# Editing a minibinder against Pediococcus flavodoxin

The target is flavodoxin from Pediococcus.

Target sequence: MEIAYFTHAEDGNTEILMRKIAGQLNLPTNRIIPKKPYPISYEALVERAKDEHEHSIFPEASINHEISDDVLILGTPIWFDELPNVVKRFLKEQLVAPRVIYPFCTSEGSGLGNSINELKAIFPDTEIKLGLAVQGSKVDKADQAVANWLEQLNLI

Starting binder sequence: MRYRFVLRGDGYSFATVVDDIDEEEAEEVGRELFREFAKLLGYDPDDLDFDSEDIQIDIERLDR

Predicted complex (target, then binder):
């Protein structure tokens, strides 16, 4: 199994949560990287994300290493109750669907939002395992929550 | 049938989709997820009532 994730910034909440998951599983990580980097300022990030959502703009992304495992731990923030459009496009462009996805995300309060339905629509034959969402203000203290989630999945 | 389960509390959430179960099986999955999520939040699941404001659970049938 391998971890693939999108974060708008290297010090963002999804990066922090990803590092806790990867550390407990002792797994390498693989970042989905937008071709045009997102702004660092929160206000500019929200403006760009809102523009993408409202105008159906799906930016291009690459990934550091080709995804080669059929069991994927997939990490992303949730924007406007959905997967970011850059993540939707990246996933739709994958030629081979994973067999299993373990989703995790960060949000300001929407939880996983509609992302489970969106993942199932993109990959209708993929098994979507129990997903974890963590509010951004909780990520620094989420070690026990991550451990409980991974134990429920029988991954530790 | 296909069901979506969403649980929320204290800044955390569990969610999943389970295929090929009936309504009775979906209720059982929901109860098990409630117990596991209660433990994640630091409760003893035997002490927490299903109508507690601490945990919100939503079970939705998707394939109609």
């Amino acid at each position: 199994m391998e971890i693939a994730y999108f974060t708008h910034a290297e010090d963002g909440n999804t990066e922090i949560l990803m590092r806790k998951i990867a550390g407990q599983l002792n797994l390498p990580t693989n970042r989905i990287i937008p071709k045009k980097p997102y702004p660092i300022s929160y206000e500019a990030l929200v403006e760009r994300a809102k523009d993408e959502h409202e105008h159906s703009i799906f930016p291009e992304a690459s990934i550091n290493h080709e995804i080669s495992d059929d069991v994927l731990i997939l990490g992303t923030p949730i924007w406007f109750d959905e997967l970011p459009n850059v993540v939707k496009r990246f996933l739709k462009e994958q030629l081979v669907a994973p067999r299993v996805i373990y989703p995790f995300c960060t949000s300001e309060g929407s939880g996983l939002g509609n992302s489970i339905n969106e993942l199932k629509a993109i990959f209708p034959d993929t098994e979507i395992k129990l997903g974890l969402a963590v509010q951004g203000s909780k990520v620094d203290k989420a070690d026990q929550a991550v451990a409980n989630w991974l134990e429920q999945l029988n991954l530790i | 049938m296909r069901y979506r389960f969403v649980l929320r509390g204290d800044g955390y959430s569990f969610a999943t989709v389970v295929d090929d179960i009936d309504e009775e099986e979906a209720e059982e999955v929901g109860r098990e997820l409630f117990r596991e999520f209660a433990k994640l939040l630091g409760y003893d699941p035997d002490d927490l009532d299903f109508d507690s404001e601490d945990i919100q659970i939503d079970i939705e049938r998707l394939d109609r």

All structures here are computed models of the binder with its target, and all outcomes are predictions rather than measurements.

## Step 1: F5->I

The edit F5->I, in the binder's first strand, is predicted to be neutral. Neither phenylalanine nor isoleucine makes a consistent contact with the target, which probably explains the tolerance. Elsewhere, binder T16 loses a hydrogen bond to the backbone of target I128, and binder R2 parts from the similarly charged target K120. The starting sequence remains the working design.

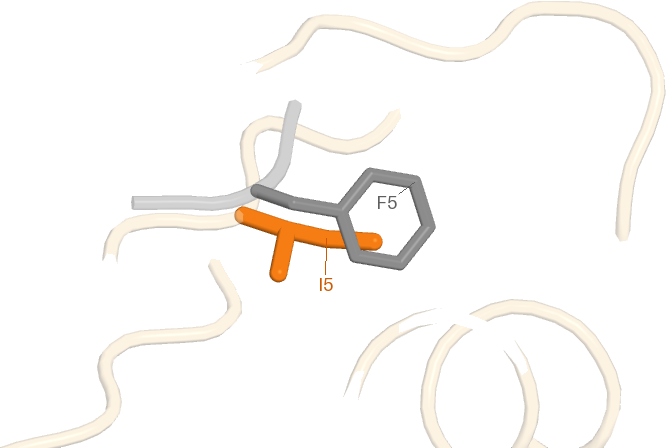
F5->I is shown with the old side chain in gray and the new in orange; target residues, blue in close-ups, are too distant to appear here. In every panel, a dashed line is a polar contact in that particular model; a bond that most other predictions lack is treated as absent in the text.

## Step 2: G11->Q

With G11->Q, in the loop before the binder's second strand, predicted binding is far weaker. The glycine backbone forms a hydrogen bond with the backbone of target Q135, whereas the glutamine variant cannot be placed reliably on the target. Glutamine could in principle make the same bond, so the contacts leave the cause open. The edit is discarded.

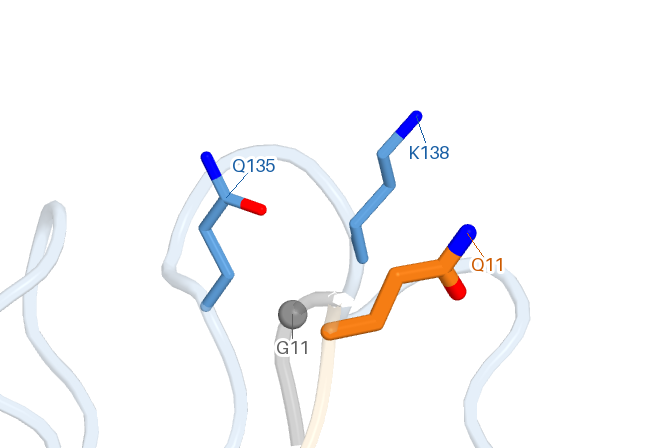
G11->Q is shown with target Q135 and K138.

## Step 3: L62->H

L62->H, in a loop near the binder's C-terminus, leaves predicted binding about the same. Leucine only grazes target N117, and histidine finds no lasting partner, suggesting a peripheral position. Binder R4 gains a hydrogen bond to the backbone of target G113 without evident benefit, and L62 stays.

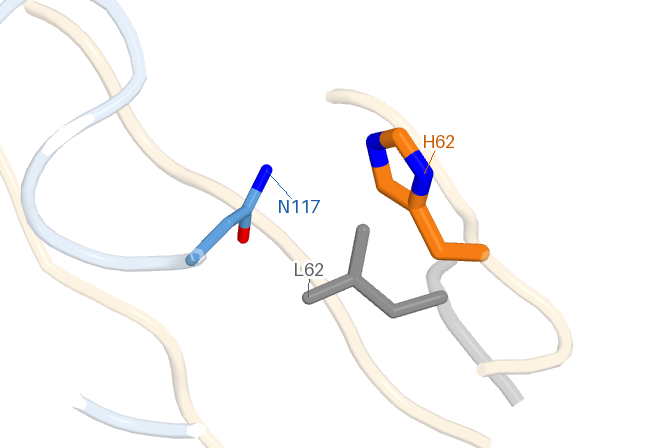
L62->H is shown with target N117.

## Step 4: S13->R

S13->R, in the binder's second strand, is expected to reduce affinity sharply. Serine pairs backbone to backbone with target A133, as neighboring strands do in a beta sheet. With arginine, the model finds no convincing arrangement of the complex. A long, charged side chain may not fit where the two backbones approach so closely. The working design keeps S13.

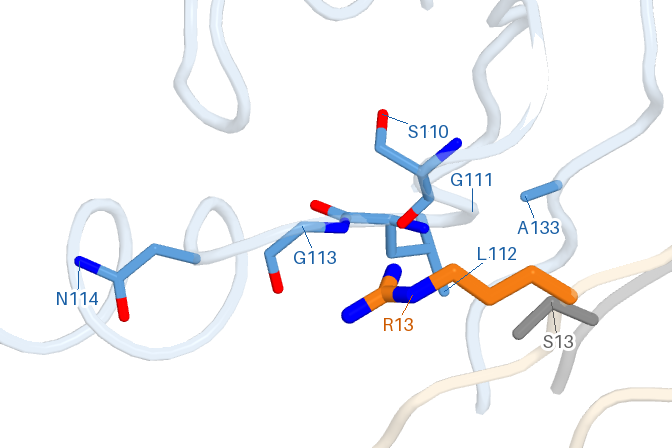
S13->R is laid onto the earlier design's pose, beside target S110 through N114 and A133.

## Step 5: T16->Q

The second-strand edit T16->Q is equivalent to the working design by the score. Threonine rests against target L130 and forms a hydrogen bond with the backbone of target I128. Glutamine preserves only the packing, so that hydrogen bond appears to contribute little. The edit is not carried forward.

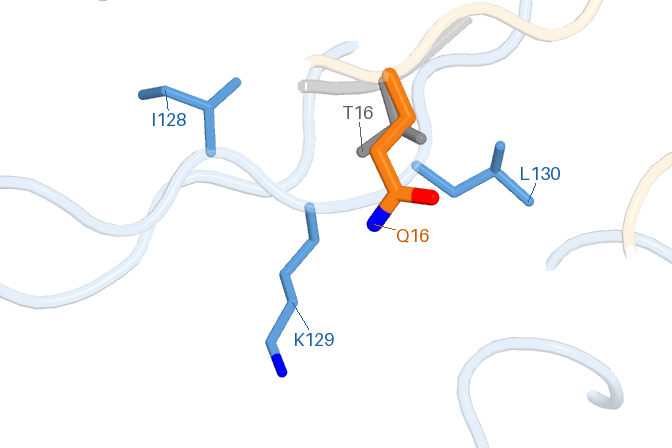
T16->Q is shown with target I128, K129 and L130.

## Step 6: A15->Q

A15->Q, also in the second strand, is predicted to be beneficial. Alanine touches target L112 and pairs with the backbone of target G131. Glutamine keeps both interactions, reaches target I116 and adds a hydrogen bond to the backbone of target G113. It plausibly suits this spot because its methylene groups can lie against nonpolar side chains while its amide meets a polar backbone.

Elsewhere, binder Y12 and V17 gain contact with target A142 and K120, respectively. Binder R2 stops packing against K120, and binder T16 loses its bond to target I128. Q15 enters the working design.

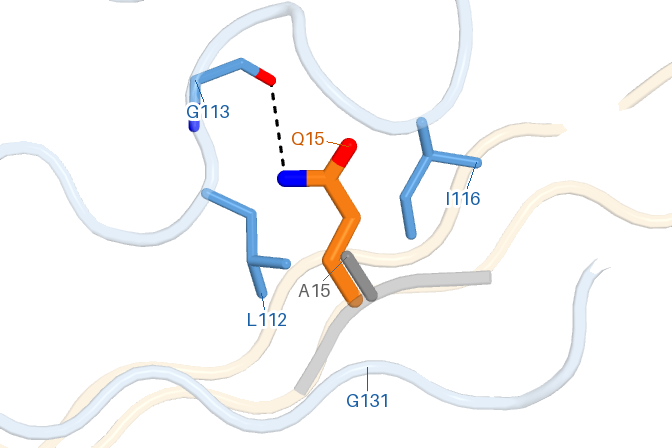
A15->Q is shown with target L112, G113, I116 and G131.

## Step 7: E36->D

Predicted binding is essentially unchanged by E36->D, in the binder's helix. The shorter aspartate retains both the negative charge and the contact with target Q152. New hydrogen bonds join binder R4 to target N114 and the backbone of binder L40 to target N148, while binder L33 leaves target L130. These shifts bring no net gain, and E36 is retained.

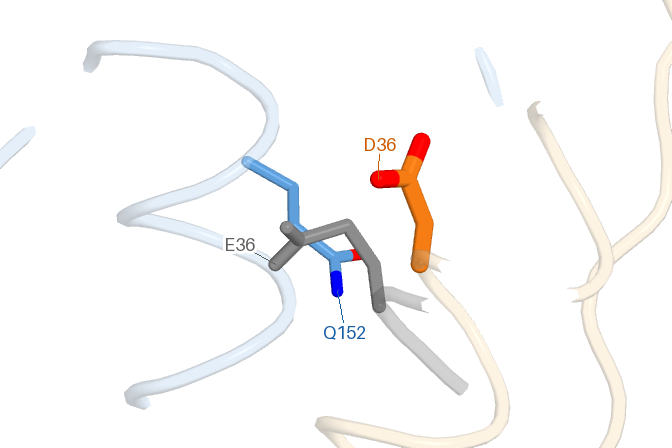
E36->D is shown with target Q152.

## Step 8: L40->N

L40->N, a turn farther along the helix, is predicted to be strongly deleterious. Leucine lies against A145 and N148 on a target helix, but the asparagine variant has no dependable binding pose. The two side chains are fairly similar in size, so polarity is the likely problem: burying an amide is costly unless new hydrogen bonds replace those it made with water. L40 stays.

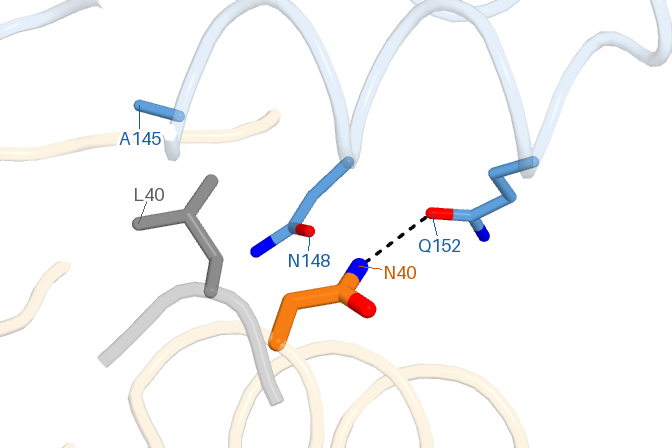
L40->N is shown with target A145, N148 and Q152.

## Step 9: D10->F

The loop edit D10->F is far inferior by the score. Aspartate forms a salt bridge with target K138, and with phenylalanine the binder's placement becomes uncertain. Losing the charge pair may matter, as may putting a bulky ring in a turn, where aspartate is often comfortable. This step cannot separate the two effects, and the edit is dropped.

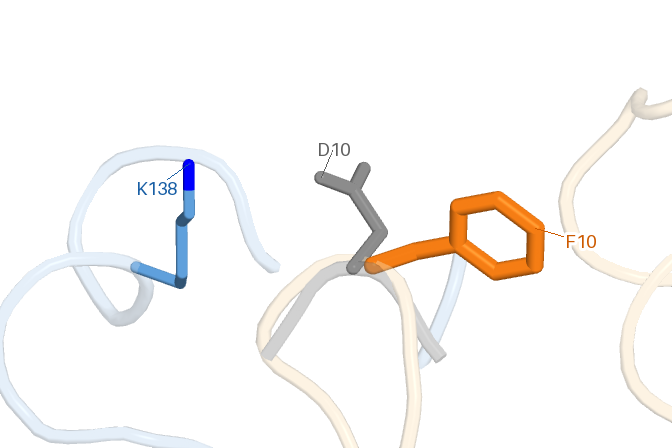
D10->F is shown with target K138.

## Step 10: V17->W

Predicted binding is weaker with V17->W, in the second strand. Valine sits against target I116 and K120, and tryptophan extends this contact to target N117. However, binder D19 loses its salt bridge with K120, and binder Y12 loses contact with target A142. The large indole seems to disturb more than it adds, so V17 is kept.

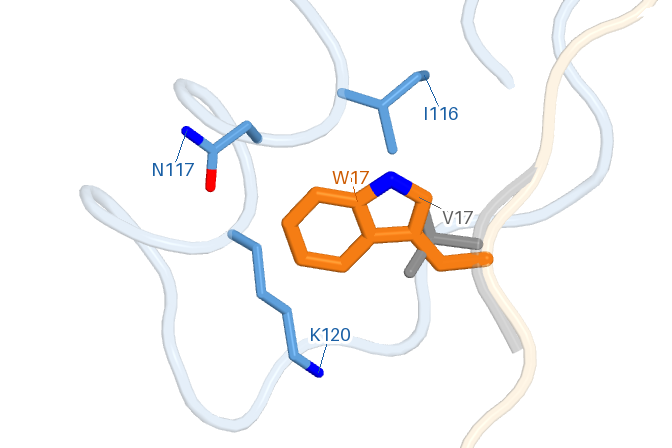
V17->W is shown with target I116, N117 and K120.

## Step 11: S13->A

S13->A is expected to leave affinity about where it is. Alanine maintains the backbone pairing with target A133, so the serine hydroxyl looks dispensable. Taken with the arginine result, this suggests that the position contributes through its backbone and suits a small side chain. The working design is unchanged.

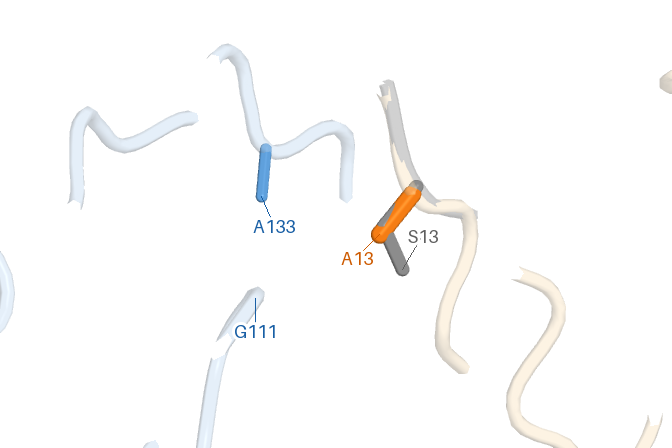
S13->A is shown with target G111 and A133.

## Step 12: G11->Y

The loop edit G11->Y is expected to enhance affinity. Tyrosine preserves the backbone bond to target Q135 and settles against target V134, K138, K141, A142 and A145, also forming a hydrogen bond with the K141 backbone. A ring can cover small nonpolar residues and the hydrocarbon stems of lysines. Since glutamine fares so poorly here, the gain probably reflects aromatic packing rather than length alone.

The surrounding contacts also shift. Binder R2 and R4 gain hydrogen bonds to target N117 and N114, respectively, and binder Y12 trades target K138 for L132. Binder R8 loses its bond to the backbone of target S110, and binder D10 loses its salt bridge with K138, which cautions against blaming the D10->F result on that bridge alone. Y11 joins Q15 in the working design.

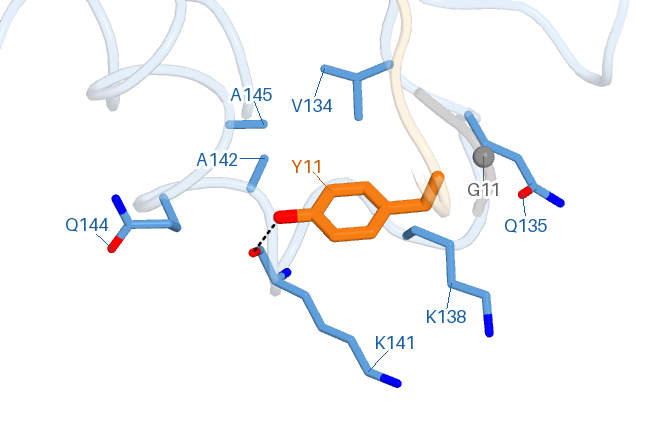
G11->Y is shown with target V134, Q135, K138, K141, A142, Q144 and A145.

## Step 13: R4->E

R4->E, a charge reversal in the first strand, is predicted to be neutral. Arginine forms hydrogen bonds with target N114 and the backbone of target G113, whereas glutamate merely brushes G113. The backbone of binder L33 meanwhile gains a bond to target Q152. The arginine's bonds may be worth little, as is common where water competes for the same partners. R4 stays.

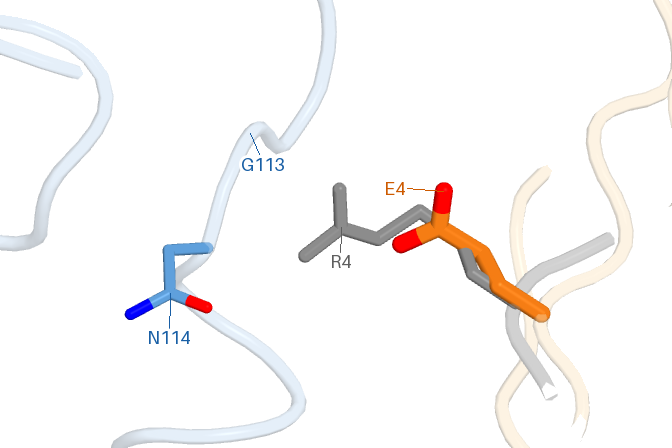
R4->E is shown with target G113 and N114.

## Step 14: V17->I

By the score, V17->I is level with the working design. Isoleucine keeps valine's contacts with target I116 and K120 and, like tryptophan, adds target N117, but it spares the salt bridge made by binder D19. A modest increase in size thus seems tolerated, while touching N117 brings no clear reward. The edit is not adopted.

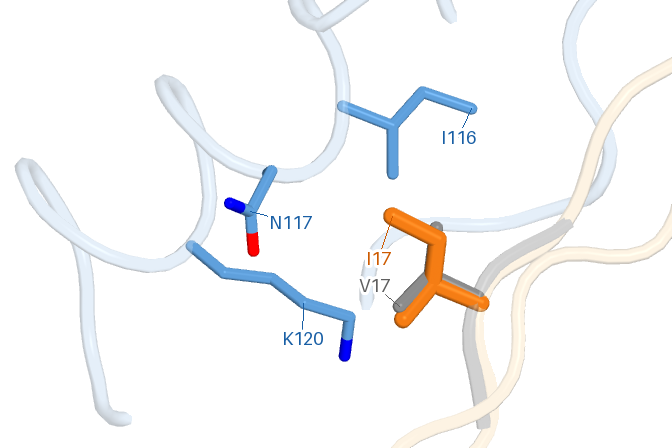
V17->I is shown with target I116, N117 and K120.

## Step 15: F14->E

F14->E, in the second strand, makes predicted binding much weaker. Phenylalanine nestles among target L130, L132, N148, W149 and Q152, whereas the glutamate variant yields no trustworthy pose. The leucines and tryptophan form a hydrophobic patch, where a carboxylate would probably shed water with no opposite charge to compensate. F14 is retained.

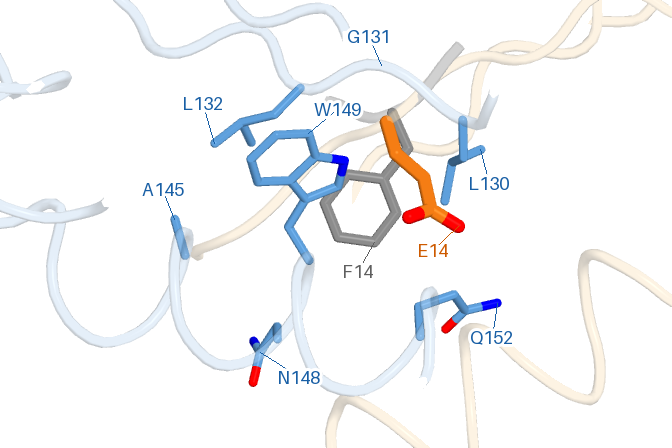
F14->E is laid onto the earlier design's pose, with target residues including L130, L132, N148, W149 and Q152.

## Step 16: F14->V

F14->V has little effect on predicted binding. Valine touches only target L130, giving up the ring's contacts with target L132, N148, W149 and Q152. The contacts alone do not explain why this costs so little, but the contrast with glutamate suggests that nonpolar character matters more here than size. The working design keeps F14.

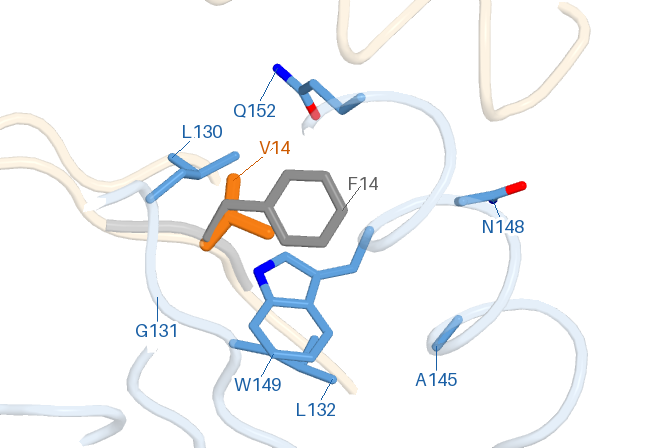
F14->V is shown with target residues including L130, L132, N148, W149 and Q152.

## The resulting design

The best design overall is G11->Y + A15->Q. Its predicted binding is far stronger than that of the starting binder, and its interface is modelled with confidence.

Final binder sequence: MRYRFVLRGDYYSFQTVVDDIDEEEAEEVGRELFREFAKLLGYDPDDLDFDSEDIQIDIERLDR

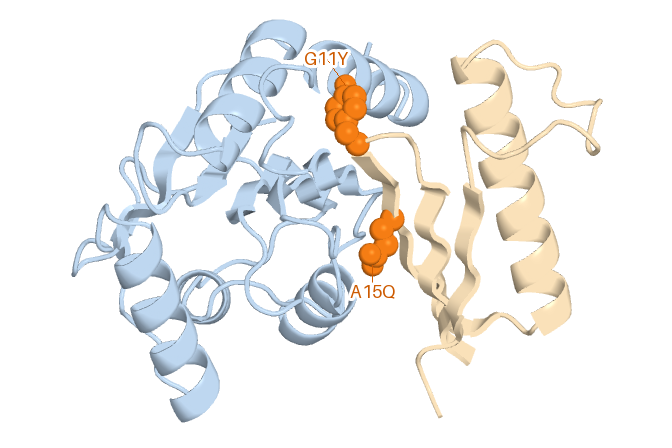
The whole final complex shows the target in pale blue and the binder in pale orange, with the side chains from G11->Y + A15->Q as orange spheres.

## What this target wants from a binder

The predictions favor a binder that pairs with the target's strand, joining the backbones of binder positions 11, 13 and 15 to target Q135, A133 and G131. Both gains come from side chains that keep this pairing while adding packing and a hydrogen bond to the target backbone: tyrosine at 11 and glutamine at 15.

Around these, the models prefer a small residue at binder position 13, a nonpolar one at 14, valine or isoleucine at 17, and leucine at 40 against the target helix. They also support keeping binder D10 in the loop and leaving room for binder D19 to meet target K120. Binder positions 4, 5, 16, 36 and 62 are indifferent to the one substitution tried at each.

The predictions disfavor phenylalanine at binder position 10, glutamine at 11, a long charged side chain at 13, negative charge at 14, a bulky ring at 17 and a polar amide at 40. Extra contacts alone do not ensure stronger predicted binding, so judge each side chain by how well it matches the surface it covers and by what it displaces.